Researcher: The target is the energy transducer TonB from Catenovulum sediminis: MKFSLVLVGLLFLISCQSTSQQPAKQTTNTSTNTNKQVGQLGKLPVKKPPDFSKAVAVNNNPIIRVHPRYPAAASKAGQEGWVVLEFTINKYGGTDKIKIVDASPEGIFEKDAINALKKWKYKPKVIAEKGVAQPGQRVLIHFNL

The starting design is a 63-residue minibinder: QYIYIYNFDPNSPEFRRFLRRVRRFLRENFGDGAELELRDGSEIVVILDEEAADRFLRFLERL

A model of the two together, with the target as the first chain:
Amino acid sequence: MKFSLVLVGLLFLISCQSTSQQPAKQTTNTSTNTNKQVGQLGKLPVKKPPDFSKAVAVNNNPIIRVHPRYPAAASKAGQEGWVVLEFTINKYGGTDKIKIVDASPEGIFEKDAINALKKWKYKPKVIAEKGVAQPGQRVLIHFNL
Amino acid sequence: QYIYIYNFDPNSPEFRRFLRRVRRFLRENFGDGAELELRDGSEIVVILDEEAADRFLRFLERL
């Protein structure tokens, strides 16, 4: 009987983060212990991400998804954001021709989003017993704490 | 790294065989250091370091 010792890491995805985060309360004159890049940037505003729920190209779900690394400086600053990538699902179900369509904030999350998407897999599309590429795919990758 | 696997029927014999092969691979190659969780019947989550994740992803491609 083997009880896995570490049960904690697996609960991160119960992200019903609908519980409001209504900080509303307090004076924000806080710390000043800020350093380096993200401290220099502070918490940047994040614009509303695009809604792809009706787009056909966005409804093609992966069979394997690798979560991107969270940049350490952004994590320490509490910085969240998102990236929209465009790519092709190749004939083997992998991802090719990845490019950045939009991101907020810019310059923070794109590299890690691309590195993760490179490892994603989709179900190959087969026509006449041949795999075919599916260009023009888009994905929205959130970075939430 | 967190690796998520989707688009499976949790009640199918094919999924049950897949899950056994995945669990065997993780145990044989990474021992108790690899964790696998089946969430709500629609998502498998595997947590591995980067090198182990690359080996695991290559294994998945051959299944």

How does it sit?

Modeller: The structures and binding effects I describe, however plausible, are predictions rather than measurements. The binder's first strand pairs with a target strand, its Y2, Y4 and Y6 making backbone hydrogen bonds to target H67, R65 and I63. On the binder's second helix, L57 rests against target V66 and K119, and L60 against target I64. Binder E50, D54 and E61 form salt bridges with target R69, K119 and K121.

Researcher: Evaluate the effect of Y6R+L60K on affinity.

Modeller: Predicted affinity falls sharply. Binder Y6 lay against target I63 and hydrogen-bonded to R65, while binder L60 covered target I64. The mutant cannot be placed reliably, but adding positive charges probably suits neither those greasy residues nor their basic neighbours.

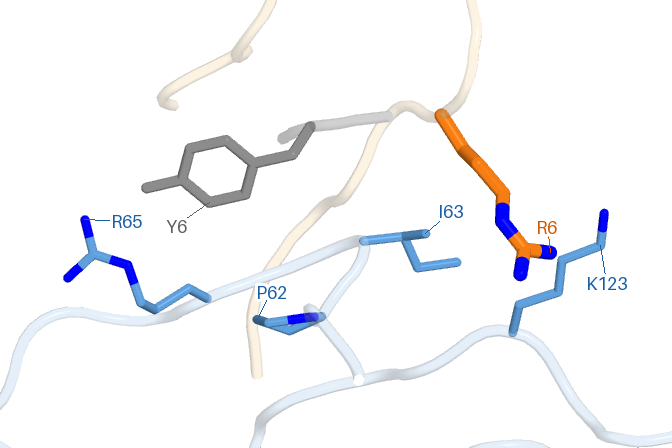
Y6R overlaid on the earlier pose near target I63 and R65, with the old side chain gray, the new one orange and target residues blue. Throughout, dashed lines are the polar contacts of just the one model drawn; the discussion ignores those that don't recur across predictions.

Researcher: Would Y2R+D49S be a stronger or a weaker candidate?

Modeller: Stronger, by prediction, so it becomes the best design so far. Binder R2 keeps the backbone bond to target H67, and binder position 49 has no lasting contact before or after. The pose shifts, but these contacts don't explain the gain.

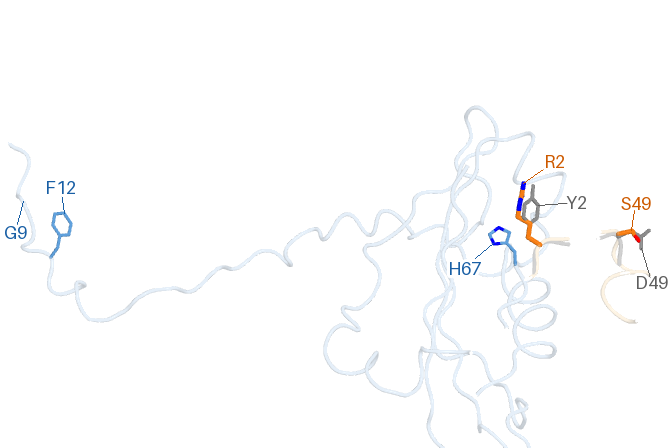
Y2R+D49S, with target G9, F12 and H67.

Researcher: Is Q1G+Y4E+Y6Q+A53E expected to increase affinity?

Modeller: Yes, an increase is expected, and these edits carry forward. Binder E4 keeps its backbone pairing while adding a salt bridge to target R65 and a hydrogen bond to H67. Binder Q6 trades a hydrogen bond with target R65 for one with the P62 backbone, and binder E53 gains a bridge to target K119. G1 gives up contact with target V66, and the pose adjusts. Acids meeting a basic surface plausibly help, though no single edit can be credited.

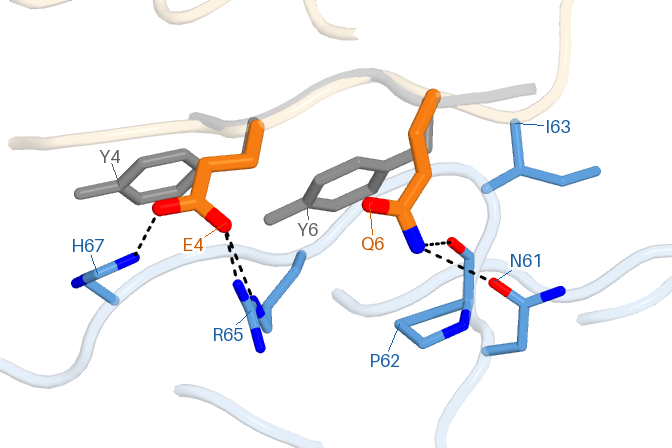
Y4E+Y6Q, with target P62, I63, R65 and H67.

Researcher: Is E53A+E61D better, worse or the same as the best design so far?

Modeller: About the same in predicted binding, so it isn't kept. Binder D61 still bridges to target K121, but the bridges from binder 53 to target K119 and binder E50 to target R69 disappear. A new hydrogen bond from binder N7 to the target P62 backbone may compensate.

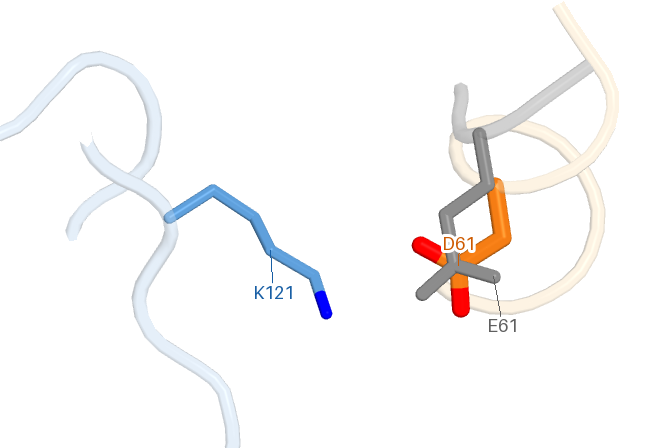
E61D, with target K121.

Researcher: Does E53Q+L57V give better affinity?

Modeller: No, predicted affinity is poorer. In a shifted pose, binder Q53 touches target V66 instead of bridging to K119, and binder V57 hardly reaches either. Since losing that bridge was tolerated in the previous mutant, I suspect valine is too short.

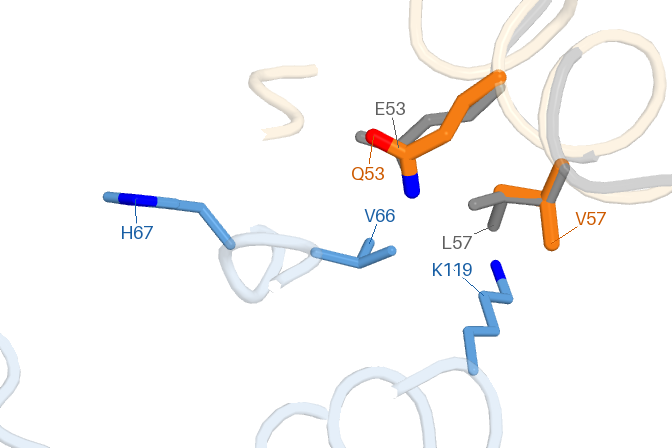
E53Q+L57V near target V66 and K119, with the old binder overlaid on the new pose.

Researcher: True or false: E61D+L63Q binds less tightly than the best design so far.

Modeller: False; it is predicted to bind more tightly, and both edits stay. Binder D61 only grazes target K121, where glutamate made a salt bridge, and binder position 63 has no persistent contact either way. The contacts leave this improvement unexplained.

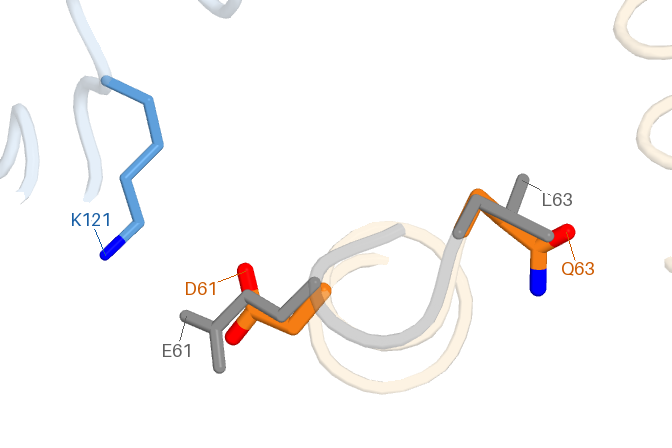
E61D+L63Q, with target K121.

Researcher: Evaluate the effect of R2V+E4Q+I5L+L57F.

Modeller: Computed affinity decreases greatly. Binder V2 and F57 keep their predecessors' contacts, and L5 gains packing against target I64, but neutral Q4 loses the salt bridge to target R65. The pose moves, and binder E50 and D54 lose their bridges to target R69 and K119. The lost charge pairing probably outweighs the added packing.

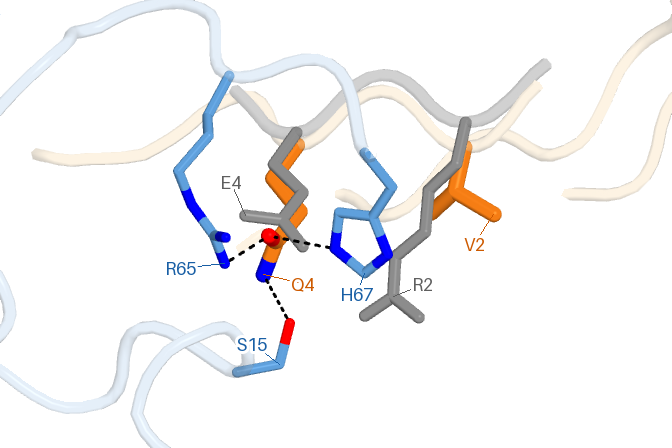
R2V+E4Q near target R65 and H67, with the old binder overlaid on the new pose.

Researcher: Would R2H+E4L be stronger or weaker?

Modeller: Weaker, the prediction suggests. Binder H2 meets target H67 as arginine did, but L4 can make neither the salt bridge to target R65 nor the hydrogen bond to H67. The pose shifts, and binder Q6 stops packing against target I63. Backbone pairing survives, which points to the value of glutamate's side chain.

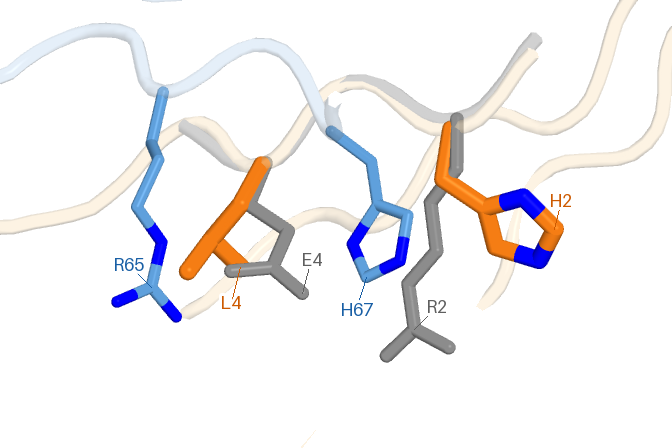
R2H+E4L near target R65 and H67, with the old binder overlaid on the new pose.

Researcher: Is I3V+F8M+S42G expected to increase affinity?

Modeller: Yes, an increase is expected, making this the best design so far. Binder I3 leaned on target V66, whereas V3 only brushes target I64, R65 and V66. Binder positions 8 and 42 have no stable target contact in either form, so the interface offers no clear reason.

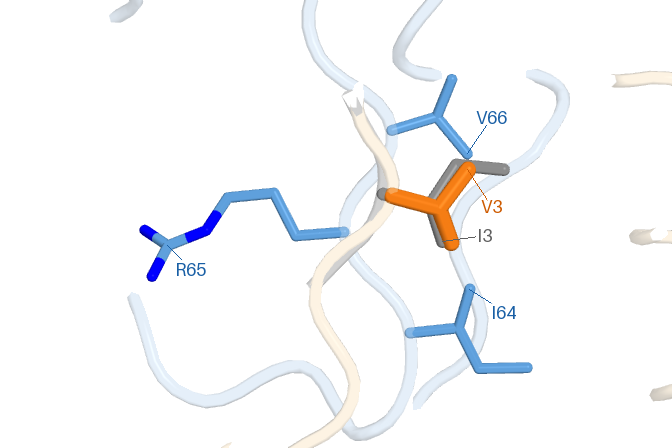
I3V, with target I64, R65 and V66.

Researcher: Is E4D+I5V+Q6R+D61E better, worse or the same?

Modeller: Far worse, as modelled. Binder D4 keeps glutamate's contacts, position 5 stays marginal, and E61 and E43 gain bridges to target K121 and R65. However, binder R6 loses the bond to target P62 and the packing against I63, while binder N7 loses its bonds to the target N61 and P62 backbone. Binder R2 also comes near the like-charged target R65. That repulsion and the loosened loop may outweigh the extra bridges.

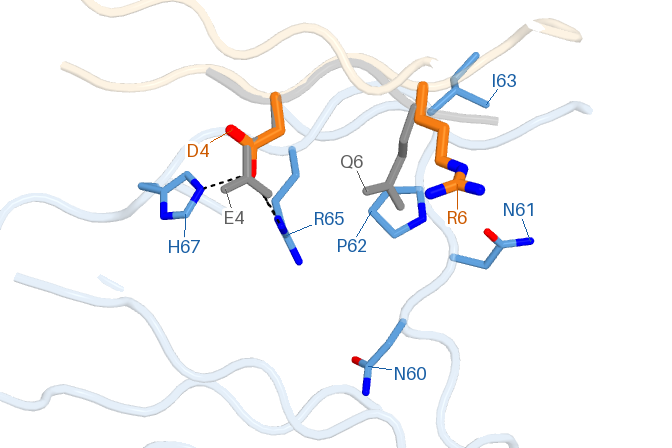
E4D+Q6R, with target N61, P62, I63, R65 and H67.

Researcher: Does E35R+R55Q give better affinity?

Modeller: No, predicted affinity is about equal, and the edits are dropped. Binder position 35, on the second strand, and 55, on the second helix, hold no regular contact with the target before or after, which may be why their charges matter little.

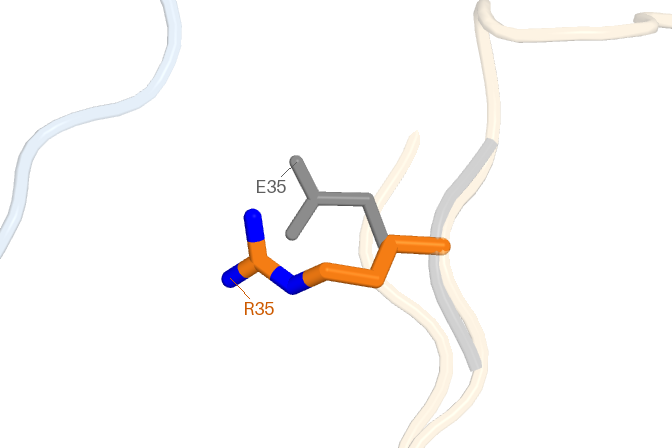
E35R, with the old binder overlaid on the new pose and no target residue close enough to draw.

Researcher: True or false: L57P+L60R binds less tightly.

Modeller: True, far less tightly by prediction, with no dependable pose. The binder leucines covered target V66, K119 and I64. Proline probably disrupts the helix, and arginine is a poor partner for isoleucine, but their effects can't be separated.

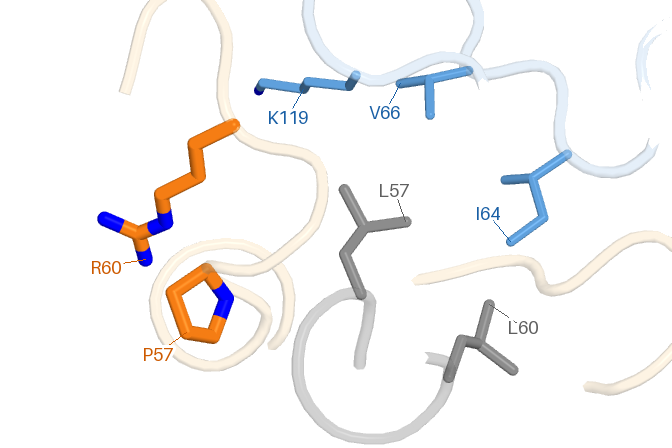
L57P+L60R overlaid on the earlier pose near target I64, V66 and K119.

Researcher: Evaluate the effect of E4K+Q6H+D54F.

Modeller: Modelled affinity drops steeply. Binder K4 retains only the backbone bond to target R65, and F54 loses the bridge to target K119. The binder sits differently, with H6 pairing to target R65 and H67 instead of I63. Removing acids that face basic residues, and making one positive, plausibly undermines the original alignment.

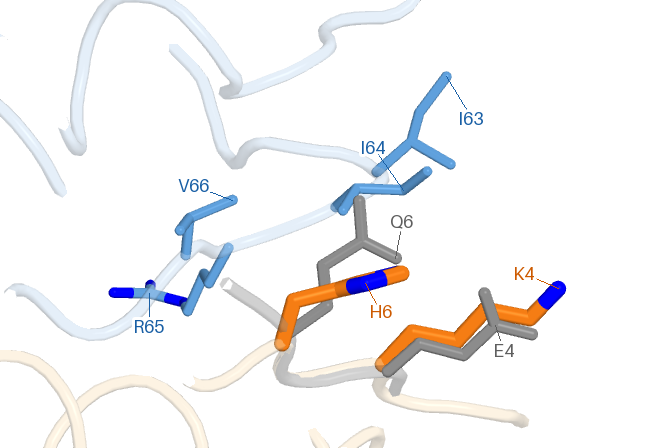
E4K+Q6H near target I63, I64, R65 and V66, with the old binder overlaid on the new pose.

Researcher: Would I5H+E53Q+L57F be stronger or weaker?

Modeller: Much weaker, according to the prediction. Binder I5 only skimmed target I63, E53 bridged to target K119, and L57 sat against target V66 and K119. No trustworthy pose emerges, so the cause is uncertain, although both mutants containing L57F fare very poorly.

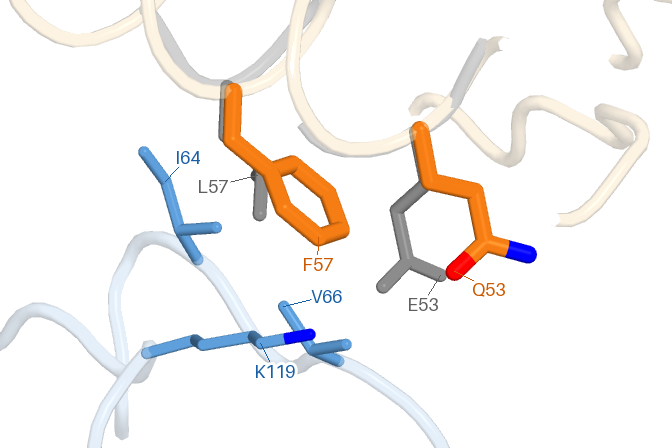
E53Q+L57F overlaid on the earlier pose near target I64, V66 and K119.

Researcher: Is Q6Y+E43D expected to increase affinity?

Modeller: No; a decrease is expected. Binder Y6 regains its hydrogen bond to target R65 but gives up the one to P62. Binder N7 loses its bonds to target N61 and P62, and binder E4 its packing against target H67. Binder position 43 makes no lasting contact either way, so the loop is the likelier cause.

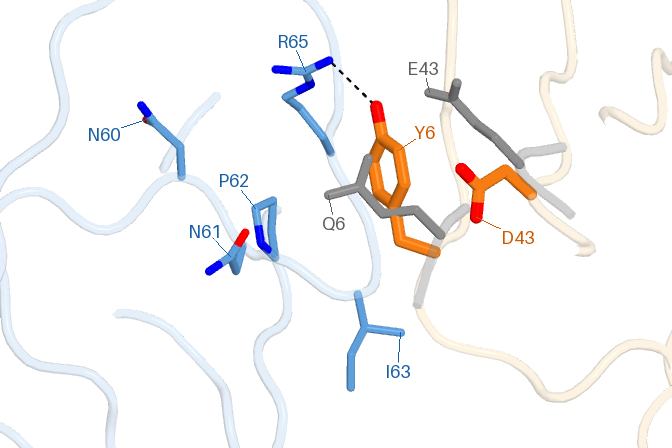
Q6Y+E43D, with target N61, P62, I63 and R65.

Researcher: Is D54E+L57Q better, worse or the same?

Modeller: Predicted binding is far worse. Binder E54 keeps the charge but loses the bridge to target K119. Binder Q57 still lies against K119 and hydrogen-bonds to its backbone, yet leaves target V66. A polar bond apparently cannot make up for the lost bridge and hydrophobic packing.

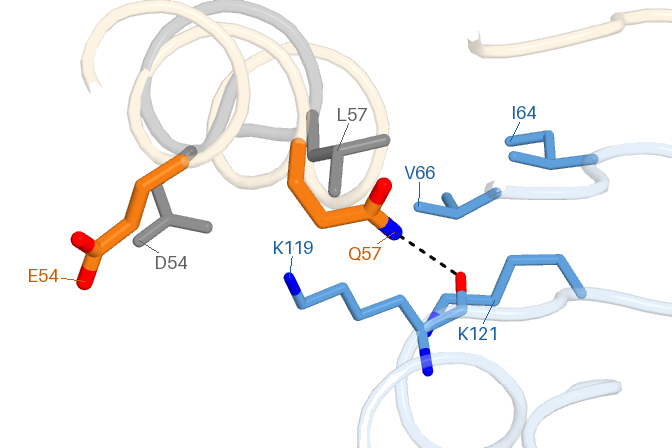
D54E+L57Q, with target I64, V66, K119 and K121.

Researcher: Which design is best overall?

Modeller: The one carrying Q1G+Y2R+I3V+Y4E+Y6Q+F8M+S42G+D49S+A53E+E61D+L63Q. It is predicted to bind far better than the start, with a confidently modelled interface. Its sequence is: GRVEIQNMDPNSPEFRRFLRRVRRFLRENFGDGAELELRDGGEIVVILSEEAEDRFLRFLDRQ

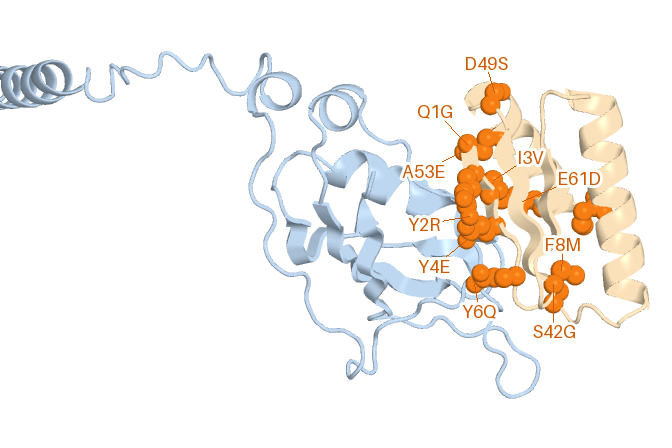
The whole final complex, with the target pale blue, the binder pale orange and side chains that differ from the start as orange spheres.

Researcher: What does this target want from a binder?

Modeller: The predictions favor backbone pairing from binder positions 2, 4 and 6 to target H67, R65 and I63. Position 2 keeps that bond with varied side chains. Position 4 prefers glutamate, engaging target R65 and H67, while binder Q6 and N7 supply hydrogen bonds to the target's N61–P62 loop.

On the helix, they favor leucines at binder 57 and 60 over target V66 and I64, with binder E50 facing target R69, and E53 and D54 facing target K119. Not every salt bridge pays: the one from binder 61 seems dispensable.

They disfavor neutral or positive residues at binder 4, arginine or aromatics at 6, positive charge at 60, and the replacements tried for D54 and L57. Because the edits come in groups, each of these preferences remains an inference.